# Mutating a helical minibinder against fibroblast growth factor

The target was a fibroblast growth factor from Archosauria, a member of a well-known family of signalling proteins. The site lay across several strands and their neighbouring loops, where aromatic and aliphatic side chains sat among lysines, arginines and asparagines.

Target sequence: MAAAAAGNITTLPALPDDGGSGAFPPGHFKDPKRLYCKNGGFFLRINPDGRVDGVREKSDPHIKLQLQAEERGVVSIKGVNANRFLAMKEDGRLLALKCATEECFFFERLESNNYNTYRSRKYSDWYVALKRTGQYKPGPKTGPGQKAILFLPMSAKS

Starting binder, 89 residues: EEEEEEDDDEKFSFEKDEFKYLRSSVRKILREIFKEFREIFKALFKEYGSGDMTGEEFIKELRKLIQQMFEVMEELIERILEREEELEQ

Folding the sequences together gives this model.
């Protein structure tokens, strides 16, 4: 469980071990984000029942996400309204869980085209992805170089 | 002192290389954004042409799409600038 990042409001060990100075406080240390997928222009949505998909409507209440650093380059992705953590399952399904588990952590990487990718830490060949239809793309069908895995974090202030 | 900022050929040549990179990156972003949003615009025009939406609804949705396109463009450009600042260190 991510006690170092998610379990402590003011994580005294300083989540980044590389200095601590300038480190953000845990919890809501960044404004919420919307994750805009390059493939089709959908925002990643975490529904209250735990289903994950994409929608284009900017006013949808379930595209507001909290990306929280677990450690350097690793984040959890929580639906603010659904209060659930995005998870990649062992069979490659994307869904959202009430509690963060090992399946809820993703490597966040800034790619050369200035989009981010979110690669499962536990299933390291698989990415968070959306199809052109707005449905999620199963992990086994994802890979580097696909438009489907490219996300742009955009402000979702509220 | 000069009103223009053309004091040195070496300085101009150095800034010229940075300008070419920035220009190329921005052109790529614009091309990709227009290509992606073109498909979304086509779908909107189809809904209006088939009678599935009123003219008022069409204009409202068109404005939303244009605003979204500019927001995406602006965010990507900001990321390019932040990336270039990091490379200079």
């Amino acid at each position: 469980m991510a006690a170092a990042a998610a379990g402590n409001i003011t994580t005294l060990p300083a989540l980044p071990d590389d200095g601590g100075s300038g480190a953000f406080p845990p919890g809501h240390f960044k404004d919420p984000k919307r994750l805009y997928c390059k493939n089709g222009g959908f925002f990643l949505r975490i529904n209250p029942d735990g289903r994950v998909d994409g929608v284009r409507e900017k006013s949808d209440p379930h595209i507001k996400l909290q990306l929280q650093a677990e450690e350097r380059g690793v984040v959890s992705i929580k639906g603010v309204n659904a209060n659930r953590f995005l998870a990649m399952k062992e069979d490659g399904r994307l869904l959202a869980l009430k509690c963060a588990t090992e399946e809820c952590f993703f490597f966040e990487r800034l790619e050369s085209n200035n989009y981010n990718t979110y690669r499962s830490r536990k299933y390291s060949d698989w990415y968070v992805a959306l199809k052109r239809t707005g449905q999620y793309k199963p992990g086994p069908k994802t890979g580097p170089g696909q438009k489907a895995i490219l996300f742009l974090p955009m402000s979702a202030k509220s | 002192e000069e009103e223009e900022e053309e004091d040195d050929d070496e300085k101009f040549s150095f800034e010229k290389d940075e300008f070419k990179y920035l220009r190329s990156s921005v052109r790529k972003i614009l091309r990709e954004i227009f290509k992606e949003f073109r498909e979304i615009f086509k779908a909107l025009f189809k809904e209006y042409g088939s009678g599935d939406m009123t003219g008022e609804e069409f204009i409202k949705e068109l404005r939303k799409l244009i605003q979204q396109m500019f927001e995406v463009m602006e965010e990507l450009i900001e990321r390019i600038l932040e990336r270039e600042e990091e490379l200079e260190q």

Nothing was measured experimentally, so all structures and binding effects here are computational predictions.

In the starting model, helix 1 of the binder presented Glu32 and Glu36 to target Lys38, Phe37 to target Tyr36, and Ile40 to target Arg56. Helix 2 ran from target Tyr36 across Met154 and Leu152 to a polar patch around Asn114. Each round mutated the current lead, meaning the best design up to that point.

## The polar patch and the lysine loop

Round 1 tested Arg79Ser on helix 2, and the predicted interaction with the target was greatly weakened. The arginine had hydrogen-bonded to target Asn116 and the backbone of Asn114 while resting against Leu152. The variant could not be placed reliably, but serine was plausibly too small to fill that role.

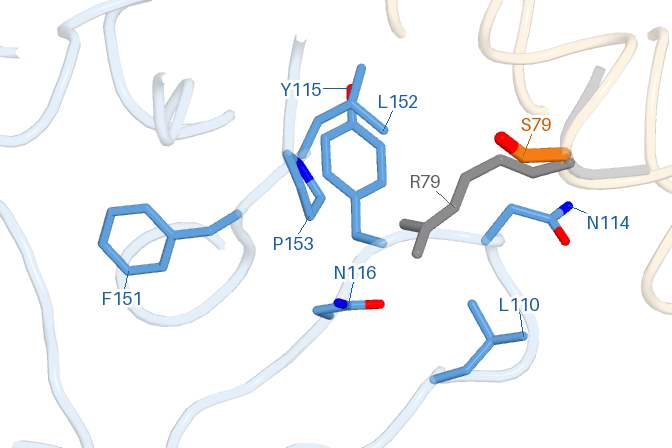
Arg79Ser laid onto the earlier design's pose, with the old side chain gray, the new one orange, and target residues including Asn114, Asn116 and Leu152 blue. In every panel, a dashed line is a polar contact in that particular model; only those that persist from model to model count as bonds in the text.

With Glu36Phe in round 2, the binder was predicted to rank below the current lead. This helix 1 glutamate had formed a salt bridge with target Lys38, which a phenyl ring cannot do. Losing the charge was the likely cause, although no dependable pose emerged to confirm it.

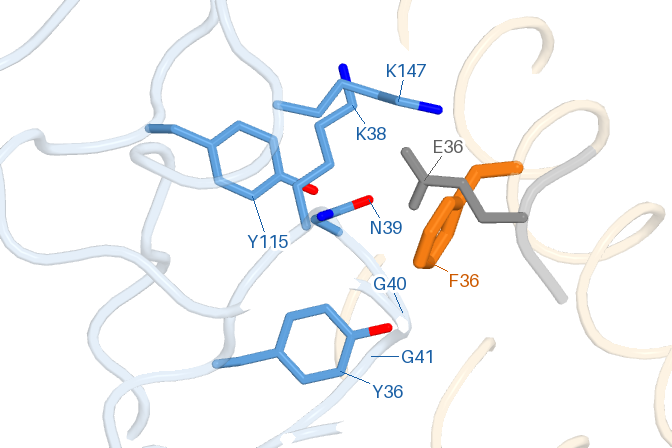
Glu36Phe near target Tyr36, Lys38 and Lys147.

Round 3 brought Gln68Trp, whose computed effect on binding was unfavorable. Gln68, on helix 2, had lain against target Tyr36. The variant's placement was uncertain, so crowding by the much larger indole ring remained only an inference.

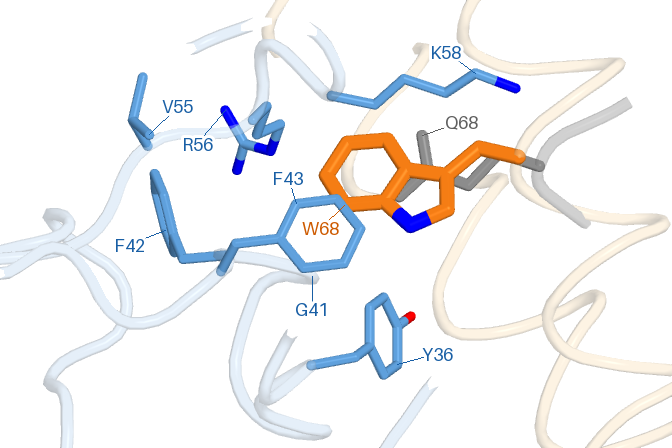
Gln68Trp near target Tyr36, Phe43 and Arg56.

In round 4's Glu36Gln, Glu75Val and Arg83Lys variant, the modelled interaction was weakened. Binder Glu36 had paired with target Lys38, and binder Glu75 had leaned on target Leu152. Binder Arg83 had touched target Leu110 and hydrogen-bonded to Asn114 and the Glu111 backbone. With simultaneous changes and no trustworthy pose, no single mutation could be blamed.

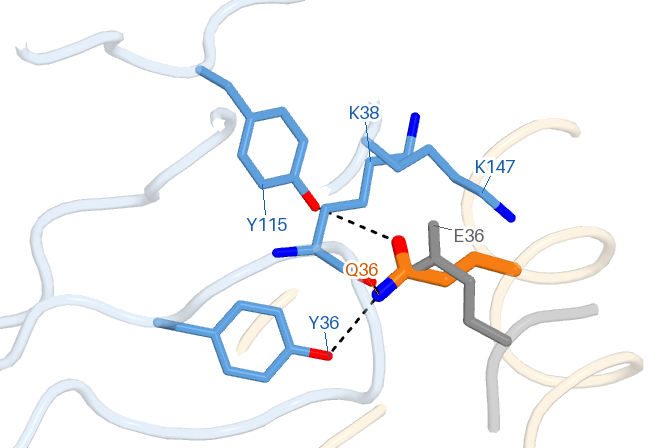
Glu36Gln with target Tyr36, Lys38, Tyr115 and Lys147.

## The aromatic patch and the flanks of the site

With Gln68Leu in round 5, the design was expected to bind better than the current lead. Leucine kept the contact with target Tyr36 and also reached Phe43. A medium-sized hydrophobic side chain probably suited these rings better than a polar amide or a bulky indole. Leu68 was carried forward.

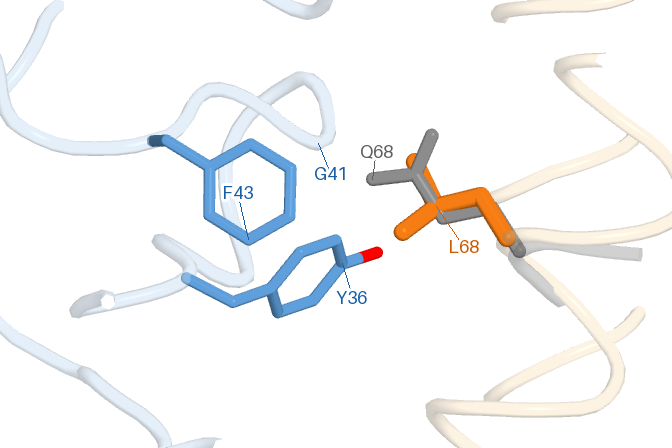
Gln68Leu, with the old binder laid onto the new pose, beside target Tyr36, Gly41 and Phe43.

Round 6 combined Glu32Asp, Glu36Tyr and Phe37Lys, with an unfavorable predicted effect. Binder Asp32 kept the salt bridge to target Lys38. In the current lead, binder Glu36 had touched target Lys38 and paired with Lys147, whereas its tyrosine replacement only grazed the target's own Tyr36. Binder Lys37 lost the phenylalanine's contact with that ring.

Elsewhere, binder Ile40 left target Gly40, binder Val72 gained target Leu152, and binder Glu61 approached the similarly charged target Glu57. The losses at positions 36 and 37 seemed the likeliest causes, but neither was isolated.

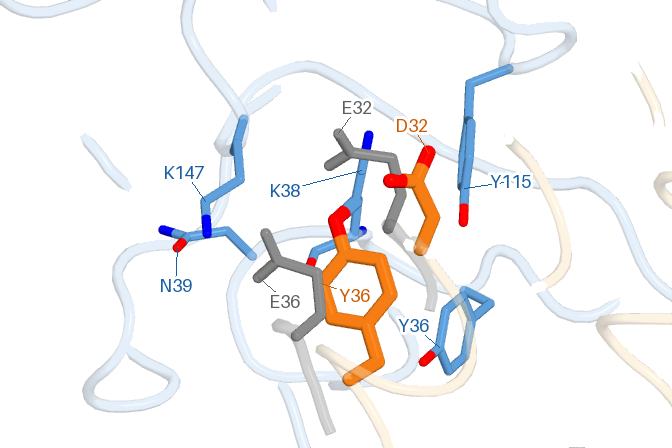
Glu36Tyr and Glu32Asp near target Tyr36, Lys38 and Lys147.

In the Arg79Lys variant of round 7, the predicted interaction was preserved. Lysine lay against target Asn114 and Leu152 without the arginine's hydrogen bonds. Those bonds therefore appeared dispensable when a suitable polar side chain still covered the patch. The current lead kept Arg79.

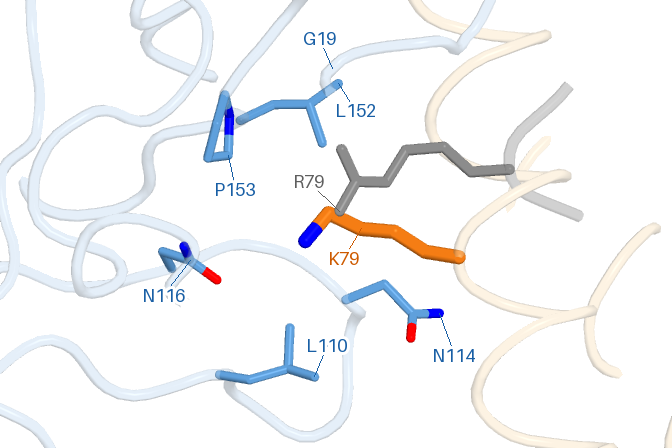
Arg79Lys near target Asn114, Asn116 and Leu152.

With Glu32Trp in round 8, the binder fell below the current lead in predicted binding. The salt bridge to target Lys38 disappeared, and tryptophan found no lasting contact in exchange. This suggested that position 32 contributed through its charge.

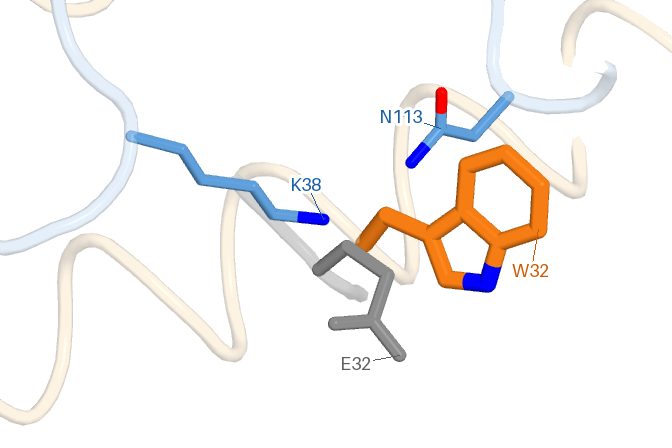
Glu32Trp with target Lys38 and Asn113.

## Helix 2, on and off the binding face

Round 9 tried Val72Phe, and the computed effect was strongly unfavorable. Valine had sat against target Tyr36 and Met154, in the middle of the interface. No reliable pose was obtained for the variant. A reasonable reading was that the ring needed more room than this spot offered and kept the helix from seating.

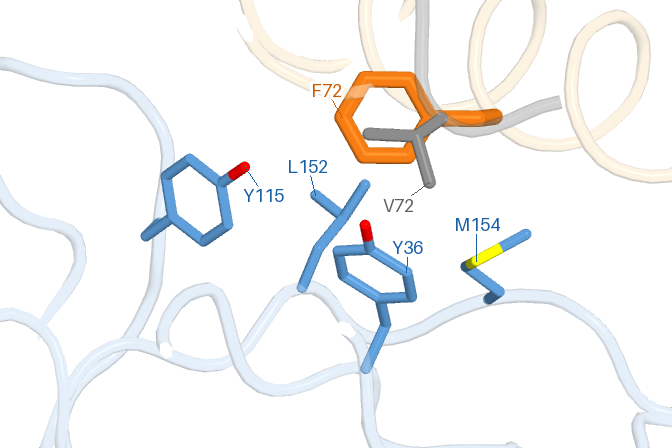
Val72Phe among target Tyr36, Tyr115, Leu152 and Met154.

In round 10's Leu81Ala variant, the modelled interaction was essentially unchanged. Neither side chain consistently touched the target, which probably explained why trimming this position mattered so little. The mutation was not kept.

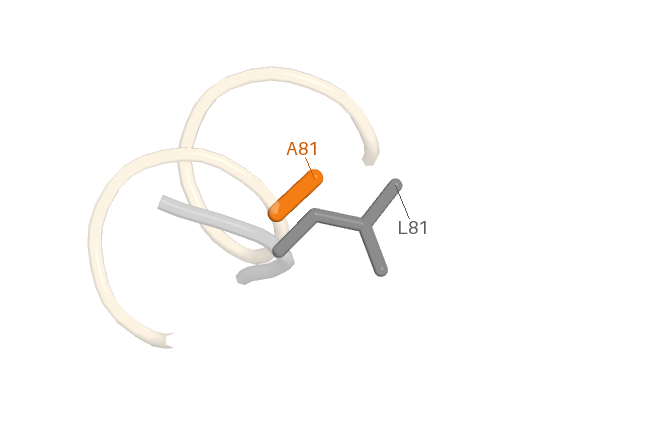
Leu81Ala, with no target residue close enough to be drawn.

## The basic edge and the hydrophobic strand

With Glu36Asp in round 11, the binder was predicted to rank above the current lead. Glutamate had touched target Lys38 and Lys147 but formed a salt bridge only with Lys147. Aspartate paired with Lys38 as well, so shortening the side chain by one methylene apparently placed the charge better between the lysines. Asp36 joined Leu68 in the current lead.

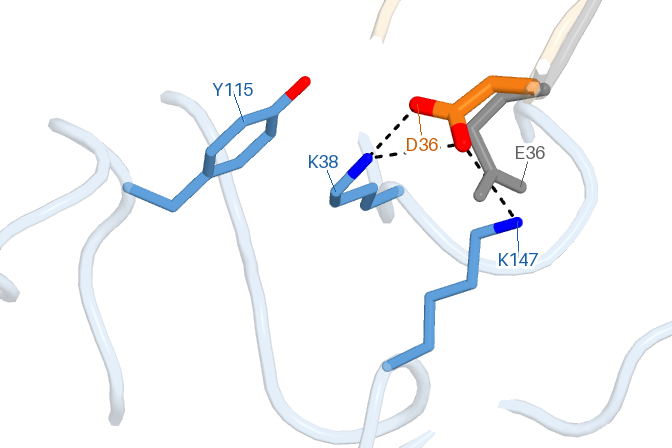
Glu36Asp with target Lys38, Tyr115 and Lys147.

Round 12 introduced Ile40Arg, Arg79Asn and Glu86Ala, together neutral for predicted binding. Binder Ile40 had touched target Gly40 and Arg56, and its replacement stayed against Arg56 despite their like charges. Binder Asn79 kept the hydrogen bond to the target Asn114 backbone and touched Leu110, but gave up Asn116 and Pro153. Position 86 had no stable contact either way.

Binder Val72 also gained target Leu152, while binder Leu68 and Arg83 lost target Phe43 and Glu111, respectively. Gains and losses may have cancelled, and none of these mutations was kept from this round.

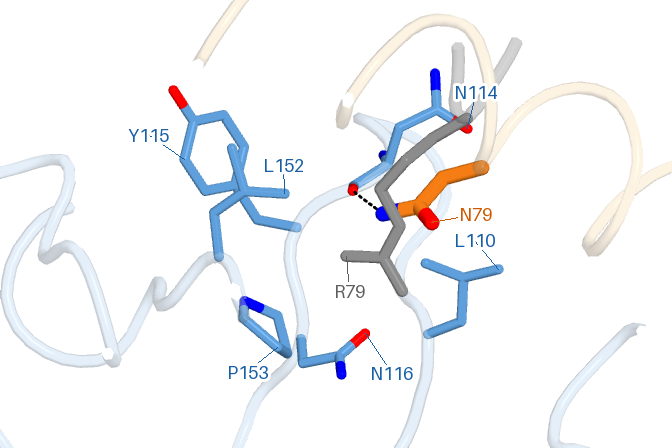
Arg79Asn near target Leu110, Asn114 and Asn116.

In the Ile40Lys variant of round 13, the predicted interaction was weakened. Lysine merely brushed target Tyr36, Gly40 and Gly41, and no longer lay against Arg56 as isoleucine had. Charge repulsion may have turned it away, whereas arginine's flat guanidinium group can stack against another arginine.

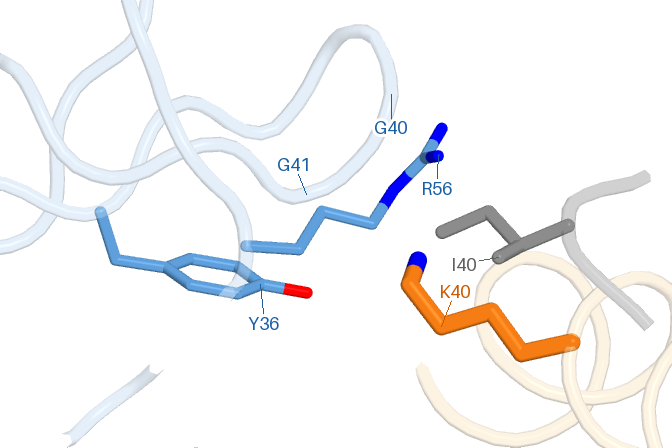
Ile40Lys with target Tyr36, Gly40, Gly41 and Arg56.

With Glu32Leu, Phe37Met and Glu75Tyr in round 14, predicted binding fell far below that of the current lead. Binder Leu32 could not keep the salt bridge to target Lys38, and binder Met37 hardly reached target Tyr36. Binder Tyr75 added target Pro153 to the existing Leu152 and Met154 contacts, but the pose shifted and binder Arg83 lost its bond to the target Glu111 backbone. Either a looser helix 1 or the added bulk at position 75 could have contributed.

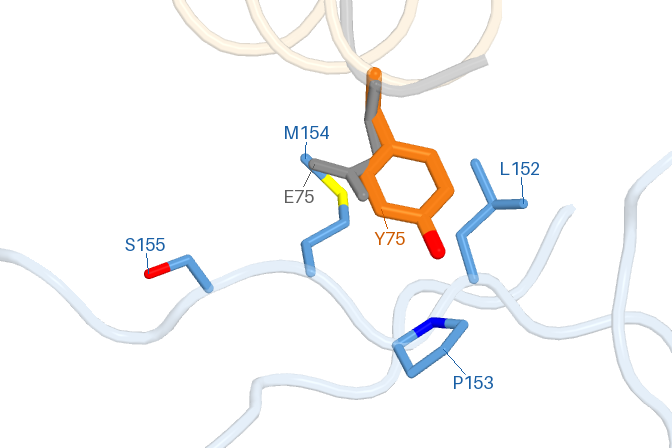
Glu75Tyr beside target Leu152, Pro153, Met154 and Ser155.

Round 15 combined Glu32Asp, Ile40Arg and Glu75Ile, and the computed effect was favorable. Binder Asp32 kept the salt bridge to target Lys38, and binder Arg40 lay against target Arg56 while giving up Gly40. Binder Ile75 covered target Leu152 and Met154, as the glutamate had. Nearby, binder Leu68 exchanged target Phe43 for Met154, and binder Arg79 settled against target Leu110 and Asn114 as binder Arg83 left Leu110.

Replacing an acid with a branched hydrocarbon over a greasy surface was a plausible source of the gain, but no variant isolated it. All three mutations were carried forward.

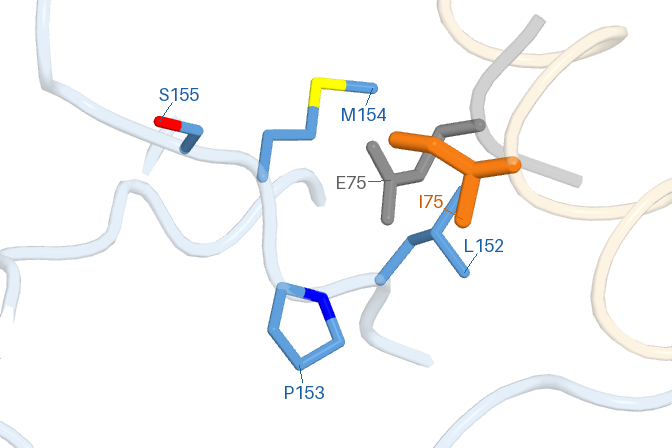
Glu75Ile beside target Leu152, Pro153, Met154 and Ser155.

In round 16's Arg40Asn variant, the modelled interaction was weakened. Asparagine left target Arg56 and hydrogen-bonded to the Gly40 backbone. Binder Glu39 and Glu61 gained salt bridges to target Lys147 and Arg56, respectively, and binder Ala43 met target Arg132, while binder Leu68 lost target Met154. These new contacts evidently did not compensate. As with lysine, the result suggested that position 40 was most useful lying against Arg56.

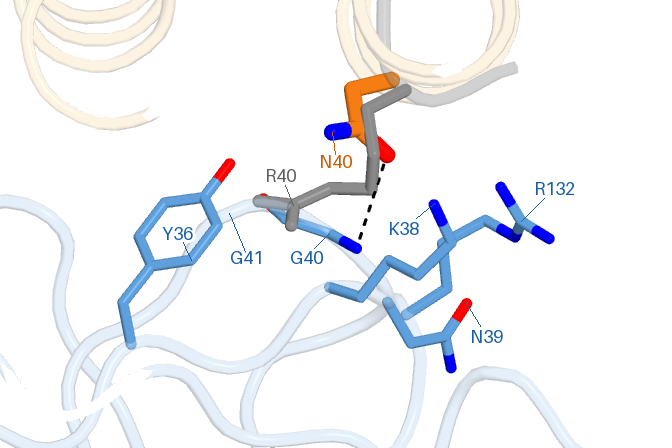
Arg40Asn, with the old binder laid onto the new pose, near target Tyr36, Gly40 and Arg132.

## Helix 2 beside the polar patch

With Glu82Thr in round 17, the binder was predicted to rank alongside the current lead. Neither residue engaged the target steadily. Binder Arg83 regained target Leu110 and binder Glu71 lost a salt bridge to target Arg34, with no clear net effect. Glu82 stayed.

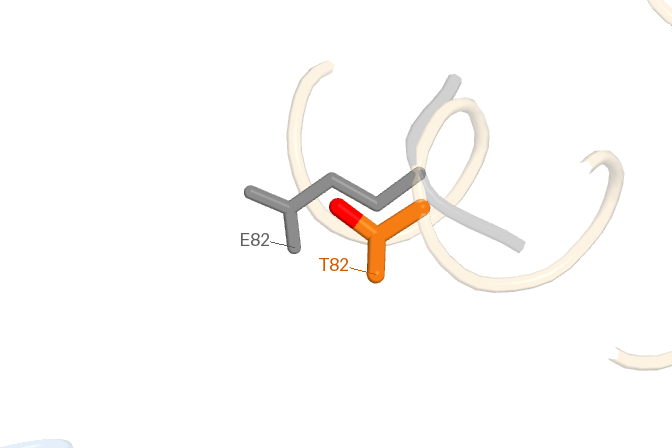
Glu82Thr, with no target residue near enough to be shown.

Round 18 tested Arg79Phe, which was strongly unfavorable for predicted binding. The ring touched target Asn114 but lost Leu110 and the hydrogen bonds to Asn114 and Asn116. Binder Arg40 also came away from target Arg56. Since lysine had managed without those bonds, their loss alone did not explain the drop. A rigid, nonpolar ring probably fitted this polar patch poorly, and Arg79 was retained.

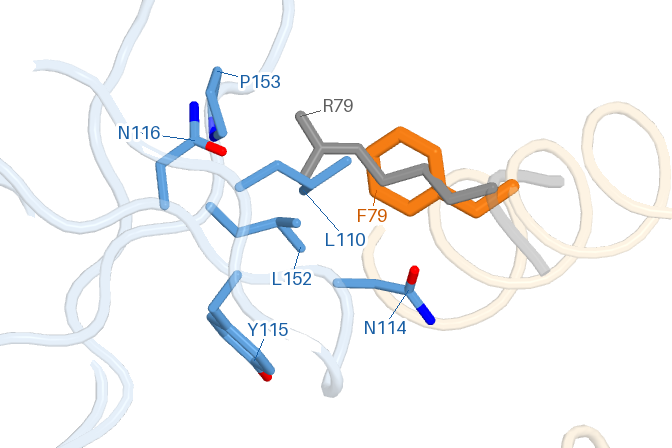
Arg79Phe near target Leu110, Asn114, Asn116 and Leu152.

## The interface as a whole

The best design came from round 15 and was predicted to bind far better than the start. It carried Glu32Asp, Glu36Asp, Ile40Arg, Gln68Leu and Glu75Ile.

Final sequence: EEEEEEDDDEKFSFEKDEFKYLRSSVRKILRDIFKDFRERFKALFKEYGSGDMTGEEFIKELRKLIQLMFEVMEILIERILEREEELEQ

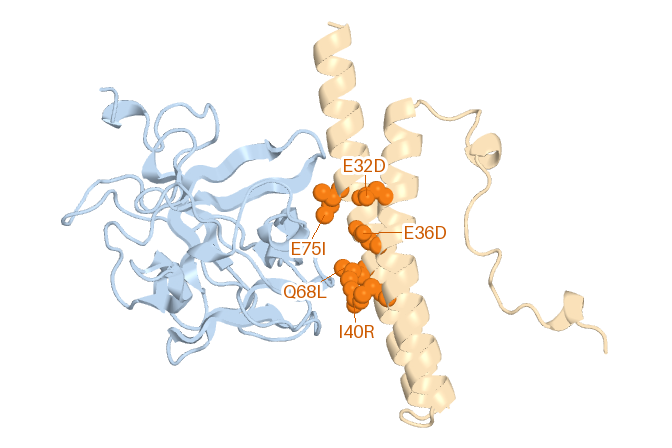
The final complex, with the target pale blue, the binder pale orange, and side chains that differ from the start as orange spheres.

For this target, the predictions favored a helix 2 face of modestly sized aliphatic residues. Binder Leu68, Val72, Ile75 and Leu76 together covered target Tyr36, Tyr115, Leu152 and Met154. Of these, only Leu68 was shown to help on its own, and Leu76 was never varied.

On helix 1, they favored acids at positions 32 and 36 facing target Lys38 and Lys147, with aspartate preferred at 36. Binder Phe37 seemed worth keeping against target Tyr36, although it was replaced only in combinations. Position 40 did best with isoleucine or arginine lying against target Arg56.

At the polar patch, the models favored keeping binder Arg79, while tolerating lysine and, in one combination, asparagine. Binder Arg83 finished with hydrogen bonds to target Asn114 and the Ser112 backbone. Further up the helix, binder Glu71 paired with target Arg34 and Lys58, and binder Lys64 with target Glu57, though neither position was tested.

The predictions argued against large aromatics at binder positions 68 and 72, serine or phenylalanine at 79, lysine or asparagine at 40, and giving up the negative charge at 32 or 36.